# Stepwise mutation of an antibody Fv against a PTS transporter subunit

The target was the PTS lactose/cellobiose transporter subunit IIA from Vagococcus.

Target sequence: MINQDEQSEERAIMLIVHGGYARSLALQAIEAAKEGKYTVAAQLQMEATEELNKANRFQKEVINDNLVAREEGRSVSLMDIHAQDHYMNALTIIDLADNFIELFKMKRGG

Starting Fv, with VH and VL each numbered sequentially: VH: EVQLQQSGPDLVKPGASVKISCKTSGYTFTDYEIHWVKQSHGKSLEWIGGIRPGLDATSYNQKFKDKATMTVDKSSSTGYMELRSLTSEDSAVYYCTRVDLSDGSYNLYTYWGQGTLVTVSS VL: DIQMTQTTSSLSASLGDRVTITCSASQGIDFVLNWYQQKPDGTVKLLIYYAIFLQSGVPSRFSGSGSGTDYSLTISNLEPEDIATYYCQQPLNNPITFGGGTKLEIK

The predicted pose of the binder on its target:
């Protein structure tokens, strides 16, 4: 009960943090590509994807907790919803960053 | 044990340059970033930038982009920061720090050098 | 740039007191906030990461809380070794920024 509430909060914060960092890495990859540093951009995108994969573990825990919450009379927390938004934003930015990096390569003749 | 040992204090003239070293030990140098932080007058902390050894990757605070140059020497596991065109506003303590990425994903400064005092006197 | 503000620059308290140091960000930082302790000799140590997580080796009398733009560091039972300056830091967006610090003194 109280321990489950604390674990839920820590899980949501970790999902927020991993999702947010994945997004940050993808934005840094775009910046590196703007400067023509394409090897650095590729490495940052790999790291962003790895970070998002860490976030996926916490996302699965959120889904599992919501399956249990119905039996316990609990609703989905707004914090879990906010954390899920970070995950989805990171996924979107990573996908767009790949396209921005290719665009910069084409504009520089590369 | 992870240790970051910085070079000793420097007294320098305005307009000169200084190069601060940060010798690391107790970990694989190329696995972690080195960041540099300025502390003016013993109070405010300012991020200067970070460097990834083994990858030609630097990140600079725009405020310091024309002031600081970060490099590494992988053979000696040492990071360097050169400050150029020194003025009295550059007088500060400068720290190197290793970024820890354990389960935390954002830059966590878990290991700090002892600081290097730079004094610019006219 | 995200500005970090610690409105209290200096704080005096007695041994055994519960002390709270605050930090606010110019925009939401979603728990991406760290707390550092700088001893008078210049030694810097990470205390709390991601707003609430206690770094290994840090005494349990230290705790962190907050959300959005407003965060706090609490020392539940002030001890003499806690004489230091405390800084919050956001590493969410470059440039990484720190609060101005809160110097804690023992009466």
């Amino acid at each position: 009960m109280i321990n489950q509430d604390e674990q839920s909060e820590e899980r949501a914060i970790m999902l927020i943090v991993h999702g947010g960092y994945a997004r940050s890495l993808a934005l840094q990859a775009i910046e590196a590509a703007k400067e023509g540093k394409y090897t650095v951009a590729a490495q940052l995108q790999m790291e962003a994807t790895e970070e998002l994969n860490k976030a996926n573990r916490f996302q699965k825990e959120v889904i599992n907790d919501n399956l249990v919450a119905r039996e316990e009379g609990r609703s989905v927390s707004l914090m879990d919803i906010h954390a899920q938004d970070h995950y989805m934003n990171a996924l979107t930015i990573i996908d767009l960053a790949d396209n921005f990096i290719e665009l910069f390569k084409m504009k520089r003749g590369g | 044990e992870v240790q970051l040992q910085q070079s000793g204090p420097d007294l320098v003239k305005p307009g000169a340059s200084v190069k601060i070293s940060c010798k690391t030990s107790g970990y694989t140098f190329t696995d972690y970033e080195i960041h540099w932080v300025k502390q003016s007058h013993g109070k405010s902390l300012e991020w200067i930038g970070g460097i990834r050894p083994g990858l030609d990757a630097t990140s600079y605070n725009q405020k310091f982009k024309d002031k600081a140059t970060m490099t590494v020497d992988k053979s000696s596991s040492t990071g360097y920061m050169e400050l150029r065109s020194l003025t009295s506003e550059d007088s500060a303590v400068y720290y190197c720090t290793r970024v820890d990425l354990s389960d935390g994903s954002y830059n966590l400064y878990t290991y700090w050098g002892q600081g290097t005092l730079v004094t610019v006197s006219s | 740039d995200i500005q970090m503000t610690q409105t209290t620059s200096s704080l005096s308290a007695s041994l055994g007191d519960r002390v709270t140091i605050t930090c606010s960000a110019s925009q939401g930082i979603d728990f991406v906030l760290n707390w550092y302790q700088q001893k008078p000799d210049g030694t810097v140590k990470l205390l709390i990461y991601y707003a609430i997580f206690l770094q290994s080796g840090v005494p349990s009398r230290f705790s962190g809380s907050g959300s959005g733009t407003d965060y706090s560091l609490t020392i539940s039972n002030l001890e003499p070794e806690d004489i230091a300056t405390y800084y919050c830091q956001q590493p969410l967006n470059n440039p990484i920024t720190f609060g101005g610090g809160t110097k804690l003194e023992i009466k």

All structures and mutation effects reported here were inferred from computational predictions rather than measured.

## Step 1. VL F53M

The VL F53M variant brought neither gain nor loss in predicted binding, so the starting design remained the running best. VL Phe53, in CDR-L2, lay against target Glu10, Ile13 and Met14, and methionine covered the same residues. Neighbouring VL Ile52 also reached target Glu9. This helical patch appeared to accept a flexible hydrophobic side chain in place of a ring.

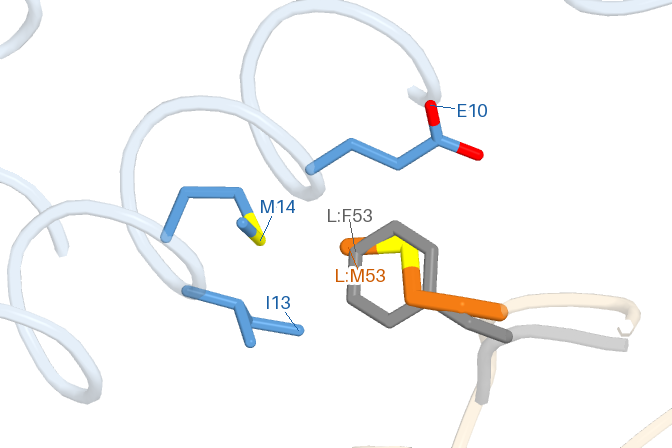
VL F53M beside target Glu10, Ile13 and Met14, with the old side chain in gray, the new one in orange and target residues in blue. These views use one predicted model apiece and draw its polar contacts as dashes; the text follows the consensus of the predictions, so the two can differ.

## Step 2. VH D103S

After VH D103S, the Fv was predicted to hold the target more tightly, and the variant became the running best. VH Asp103, in CDR-H3, had only grazed target Met14 and His18, and serine made no lasting contact. Elsewhere, VL Ile52 gained packing against target Glu10. The benefit may have come from removing a carboxylate that sat near the interface without a salt-bridge partner.

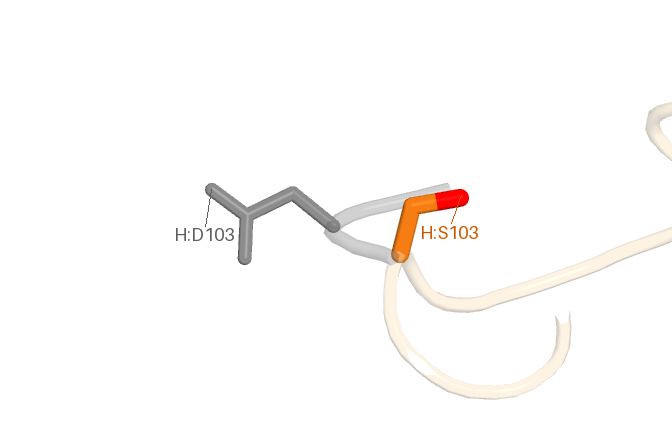
VH D103S, with no target residue near enough to be drawn.

## Step 3. VH S105E + VL F31I + VL Y50F

With VH S105E + VL F31I + VL Y50F, the modelled complex seemed far more loosely bound, and the mutations were discarded. In the running best, VH Ser105 lay against target Tyr21 and hydrogen-bonded to Glu51. VL Phe31 covered target Ile13, Ile16 and Met79, while VL Tyr50 met target Val17. The variant could not be placed reliably on the target. Repulsion between the new glutamate and target Glu51 was plausible, but could not be separated from the VL changes.

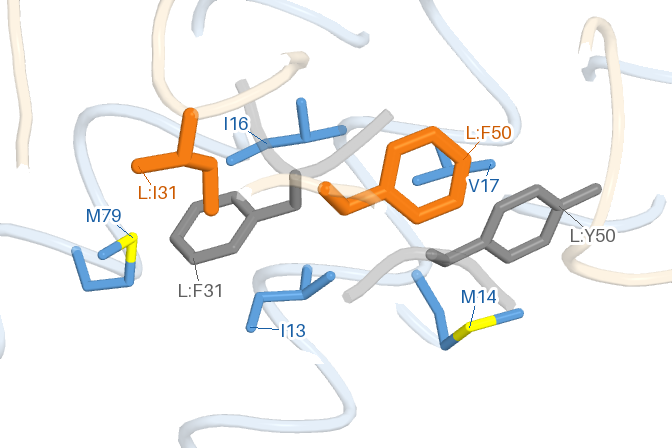
VL F31I and VL Y50F with target Ile13, Met14, Ile16, Val17 and Met79.

## Step 4. VH L55I + VH Y106G + VL P91M

The VH L55I + VH Y106G + VL P91M variant was predicted to bind worse and was dropped. VH Tyr106, in CDR-H3, had rested on target Val17, Gly20 and Tyr21 and hydrogen-bonded to the backbone of the latter two. Glycine retained none of this. VH Ile55 kept target Gln43 but lost Val40, and VL position 91 had no stable contact with either side chain.

A backbone hydrogen bond appeared between VH Gly104 and target His18, while VL Ile52 lost target Glu10. Removal of the tyrosine was the likeliest cause, although it was not isolated.

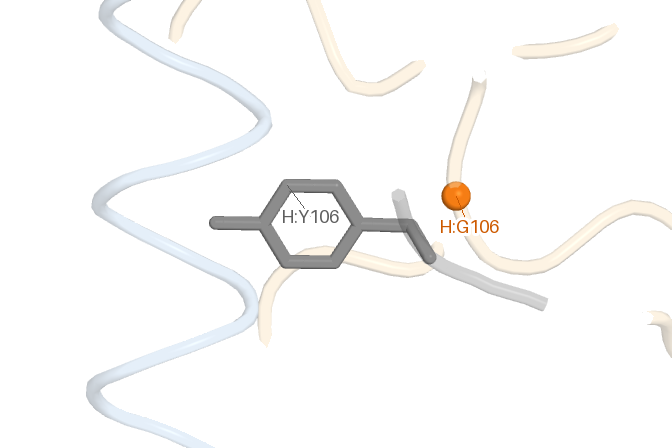
VH Y106G, with the old binder superposed on the new pose and no target residue near enough to be drawn.

## Step 5. VH R52Q + VH G104R + VH Y106W

After VH R52Q + VH G104R + VH Y106W, the predicted hold on the target was far looser, and the running best stood. No reliable binding geometry emerged. Glutamine removed the charge behind the salt bridge from VH Arg52, in CDR-H2, to target Glu47. Arginine added bulk where VH Gly104 had skimmed target His18, Tyr21, Glu51 and Lys54, and tryptophan lacked the hydroxyl of VH Tyr106. Any of these could have contributed.

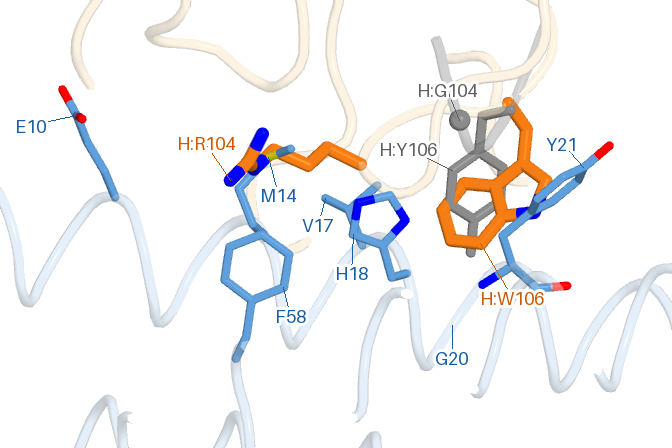
VH Y106W and VH G104R superposed on the earlier pose, with target residues including Val17, His18, Gly20 and Tyr21.

## Step 6. VH S105Q + VL D30N + VL Y50R

With VH S105Q + VL D30N + VL Y50R, the complex was computed to be much more loosely bound, and the set was rejected. VL Asp30, in CDR-L1, had hydrogen-bonded to target His82 and His86 and touched Ile16. Neutral asparagine may have suited those histidines less well. Arginine brought a charge to the position facing hydrophobic target Val17, and glutamine may have been too long to replace VH Ser105. Without a dependable model of the complex, these explanations remained tentative.

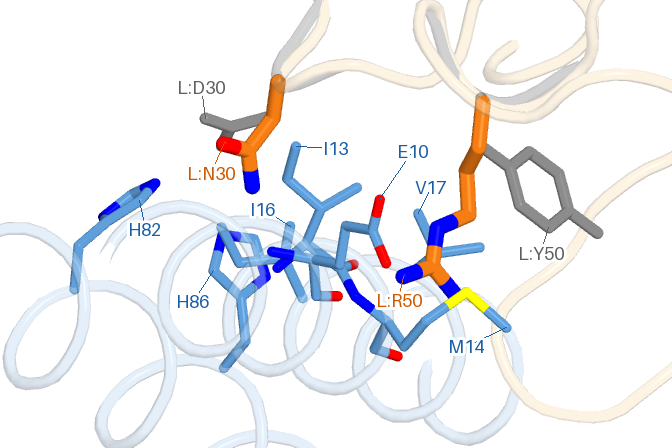
VL D30N and VL Y50R superposed on the earlier pose, with target residues including Ile16, Val17, His82 and His86.

## Step 7. VL F53W

The VL F53W variant bound worse in the prediction and was not kept. Tryptophan contacted target Glu10, Ile13 and Met14, as phenylalanine had, and VL Asp30 added packing against target His86. The contacts therefore did not explain the loss. Since methionine had been tolerated, the larger indole may simply have fitted this helix surface less comfortably.

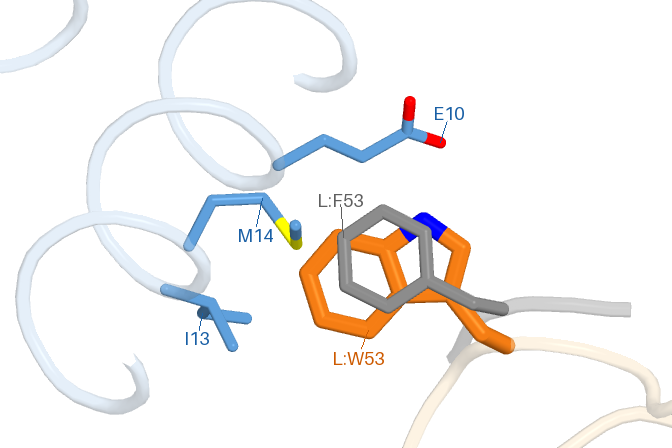
VL F53W with target Glu10, Ile13 and Met14.

## Step 8. VH G104S

After VH G104S, the Fv was expected to hold the target about as tightly as the running best, which was retained. Glycine had made only glancing contact with target His18, Tyr21, Glu51 and Lys54, and serine brushed just His18 and Glu51. CDR-H3 apparently did not need the backbone freedom of glycine here.

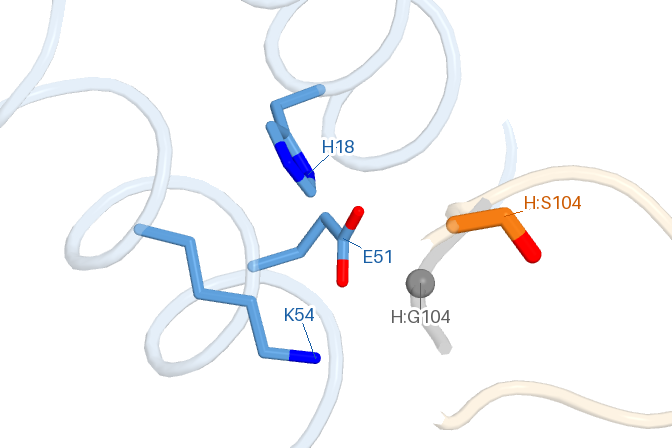
VH G104S with target His18, Glu51 and Lys54.

## Step 9. VH Y106F + VL Y50F + VL F53N

With VH Y106F + VL Y50F + VL F53N, the predicted association was far looser, and none of the mutations was carried forward. The position of the Fv on the target became uncertain. Both tyrosines lost their hydroxyls, which at VH 106 probably removed hydrogen bonding to the backbone of target Gly20 and Tyr21. Asparagine at VL 53 offered a small polar group where a ring had covered target Ile13 and Met14. The individual costs were not resolved.

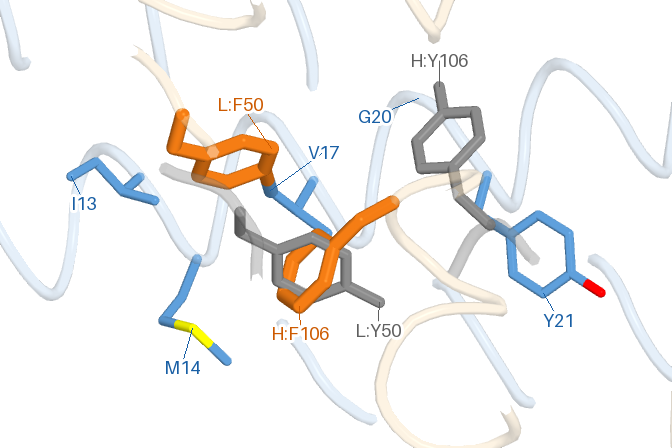
VH Y106F and VL Y50F with target Ile13, Met14, Val17, Gly20 and Tyr21.

## Step 10. VH G104Y

The VH G104Y variant left predicted binding essentially unchanged and was not adopted. Tyrosine formed no persistent contact in place of the faint ones made by glycine. Together with the serine result, this suggested that the position had room for side chains of different sizes but contributed little itself.

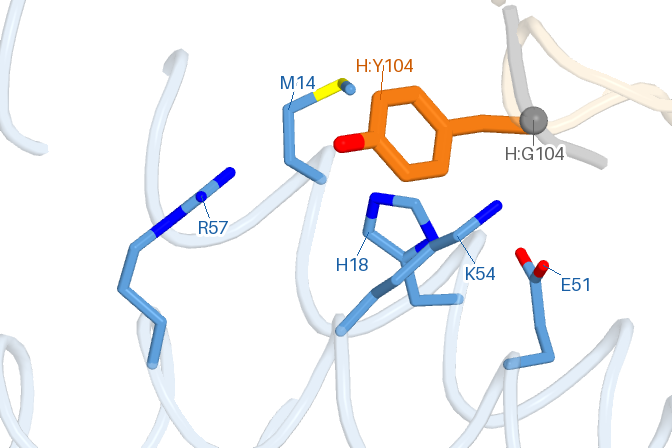
VH G104Y with target Met14, His18, Glu51, Lys54 and Arg57.

## Step 11. VH L55I + VH A57L + VH L101Y

After VH L55I + VH A57L + VH L101Y, the modelled Fv held the target more tightly, and all three mutations entered the running best. In CDR-H2, VH Leu55 had packed against target Val40 and Gln43, whereas isoleucine only grazed Gln43. VH Leu57 just reached target Leu44, where alanine had lacked a stable contact. In CDR-H3, VH Tyr101 kept a light touch on target Tyr21 and lost that on Lys54. These marginal contacts did not account for the gain, and no single mutation could be credited.

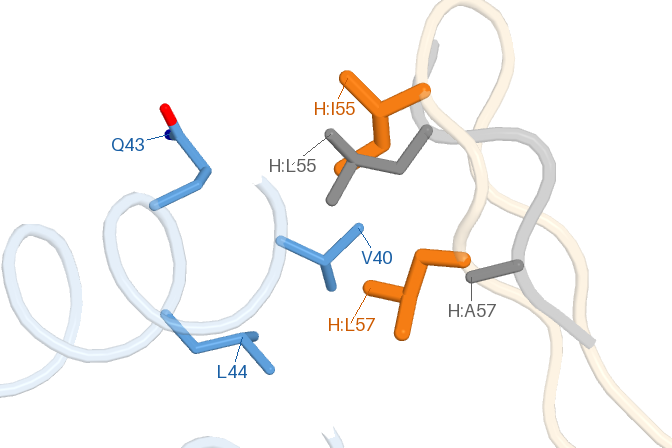
VH L55I and VH A57L with target Val40, Gln43 and Leu44.

## Step 12. VH S103T + VH G104E + VL F53Y

With VH S103T + VH G104E + VL F53Y, the modelled complex seemed much more loosely bound, and the variant was set aside. Two previously unengaged positions gained contacts: VH Thr103 formed a backbone hydrogen bond with target His18, and VH Glu104 leaned on target Met14. VL Tyr53 kept target Ile13 and Met14 but lost Glu10.

Meanwhile, unmutated VH Ser105 lost its hydrogen bonds to target His18 and Glu51 and its packing against Tyr21. The new CDR-H3 contacts may thus have displaced more valuable ones.

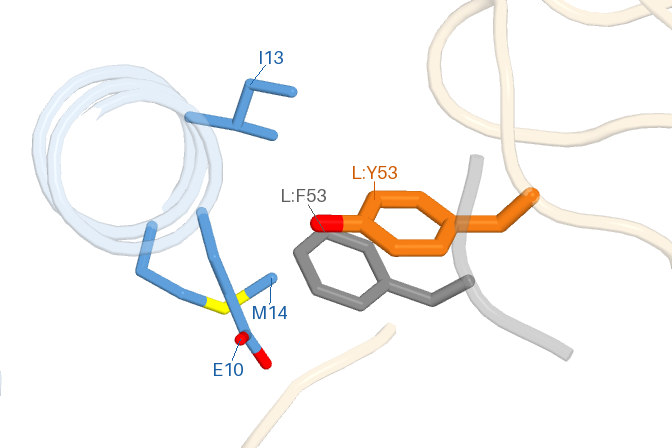
VL F53Y with target Glu10, Ile13 and Met14.

## Step 13. VH R52Q + VH S103Q + VL F53I

The VH R52Q + VH S103Q + VL F53I variant was predicted to bind far worse and was dropped. It yielded no trustworthy arrangement of the complex. VH Ser103 had no regular contact to lose, but branched isoleucine may have covered target Glu10, Ile13 and Met14 less well than VL Phe53. As in step 5, the arginine that paired with target Glu47 was removed. Both losses were consistent with an important salt bridge, although neither tested it alone.

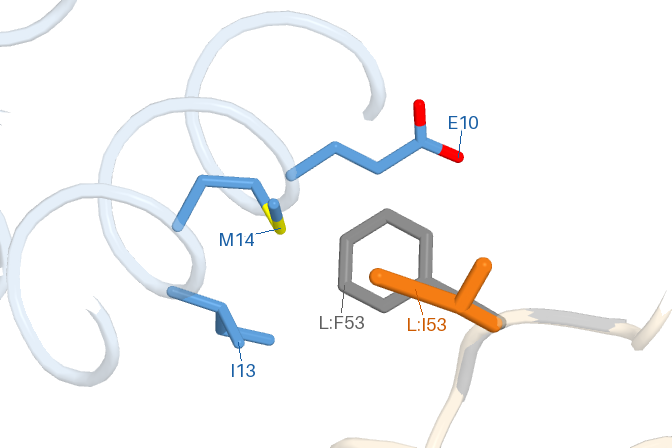
VL F53I superposed on the earlier pose, with target Glu10, Ile13 and Met14.

## Step 14. VL F31Y

After VL F31Y, the predicted hold on the target was about as tight as before, and the running best was unchanged. Both rings at this CDR-L1 position sat against target Ile13, Ile16 and Met79. The added hydroxyl made no hydrogen bond to the target, in keeping with a nonpolar patch.

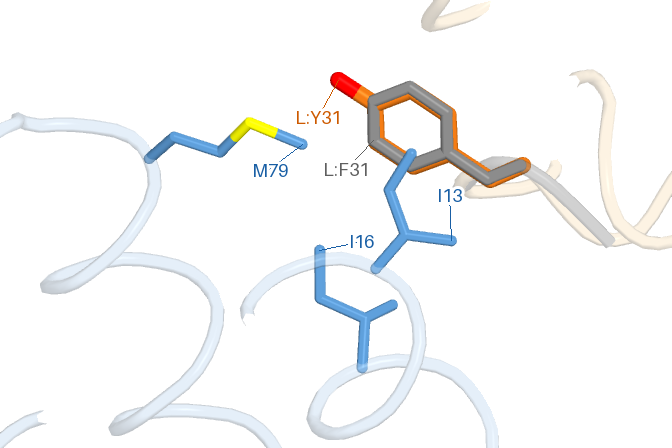
VL F31Y with target Ile13, Ile16 and Met79.

## Step 15. VH E33A + VH G104S + VL F31Y

With VH E33A + VH G104S + VL F31Y, the modelled complex seemed more tightly bound, and the variant became the running best. VH position 33, in CDR-H1, had no stable target contact before or after. VH Ser104 lightly touched target Tyr21, and VL Tyr31 preserved the packing of phenylalanine. Elsewhere, VH Ser102 gained a backbone hydrogen bond with target Lys54, and VL Tyr50 reached target Met14.

VH G104S and VL F31Y had each been neutral alone, the former in an earlier background. The gain might therefore have reflected an indirect effect of VH E33A or of the combination.

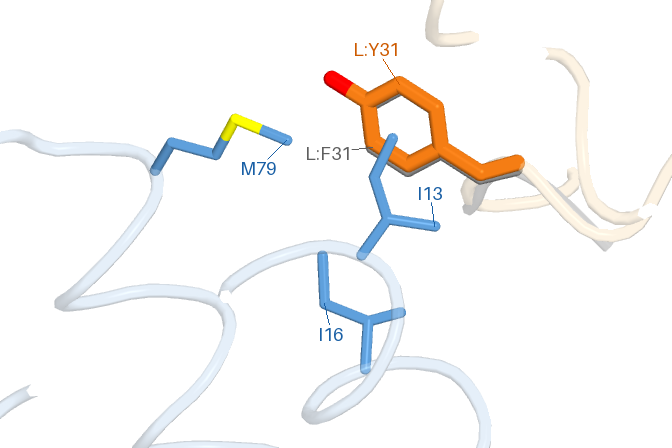
VL F31Y beside target Ile13, Ile16 and Met79.

## Step 16. VH Y106R

The VH Y106R variant had weaker predicted binding and was rejected. Arginine formed salt bridges with target Glu47 and Glu51 and kept packing and a backbone hydrogen bond with Tyr21, but gave up the tyrosine's contacts with Val17 and Gly20.

The Fv also shifted, bringing VH Leu57, VH Asn107 and VL Asp30 against target Val40, Tyr21 and His86, respectively. VH Ser102 lost its bond with target Lys54, and VH Ser105 lost target His18 and Tyr21. The new charge pairs apparently did not compensate for disturbing CDR-H3.

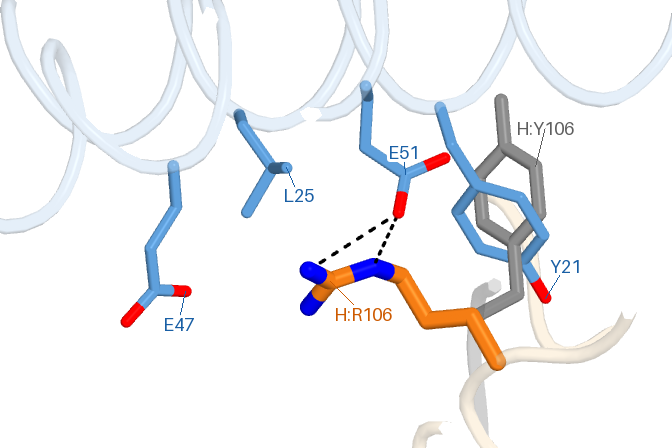
VH Y106R with target Tyr21, Leu25, Glu47 and Glu51, the old binder being superposed on the new pose.

## Final design and target preferences

The best design overall came from step 15 and carried VH E33A + VH L55I + VH A57L + VH L101Y + VH D103S + VH G104S + VL F31Y. It was predicted to bind far better than the starting Fv, with a confidently modelled interface.

Final sequence: VH: EVQLQQSGPDLVKPGASVKISCKTSGYTFTDYAIHWVKQSHGKSLEWIGGIRPGIDLTSYNQKFKDKATMTVDKSSSTGYMELRSLTSEDSAVYYCTRVDYSSSSYNLYTYWGQGTLVTVSS VL: DIQMTQTTSSLSASLGDRVTITCSASQGIDYVLNWYQQKPDGTVKLLIYYAIFLQSGVPSRFSGSGSGTDYSLTISNLEPEDIATYYCQQPLNNPITFGGGTKLEIK

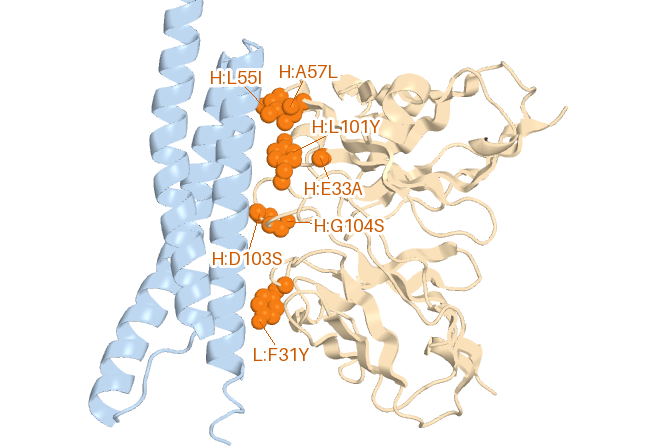
The final complex, with the target in pale blue, the Fv in pale orange and side chains that differ from the start as orange spheres.

In VH, the predictions favored tyrosine at 106, packing against target Val17 and Tyr21 while hydrogen-bonding to the target backbone. They also supported a small polar serine at VH 105 for target His18 and Glu51, and arginine at VH 52 opposite target Glu47, although these two were changed only in combinations.

In VL, they favored hydrophobic cover for target Ile13, Met14, Ile16, Val17 and Met79. Phenylalanine or tyrosine served at VL 31, and phenylalanine or methionine at VL 53, alongside VL Tyr50 and Ile52. VL Asp30 supplied hydrogen bonds to target His82 and His86.

The clearest substitutions to avoid were tryptophan at VL 53 and arginine at VH 106. Every variant that replaced several main contact residues together also fared far worse. Predicted gains came instead from steps that preserved this core chemistry and altered its margins, two of which removed a VH carboxylate with little or no target contact.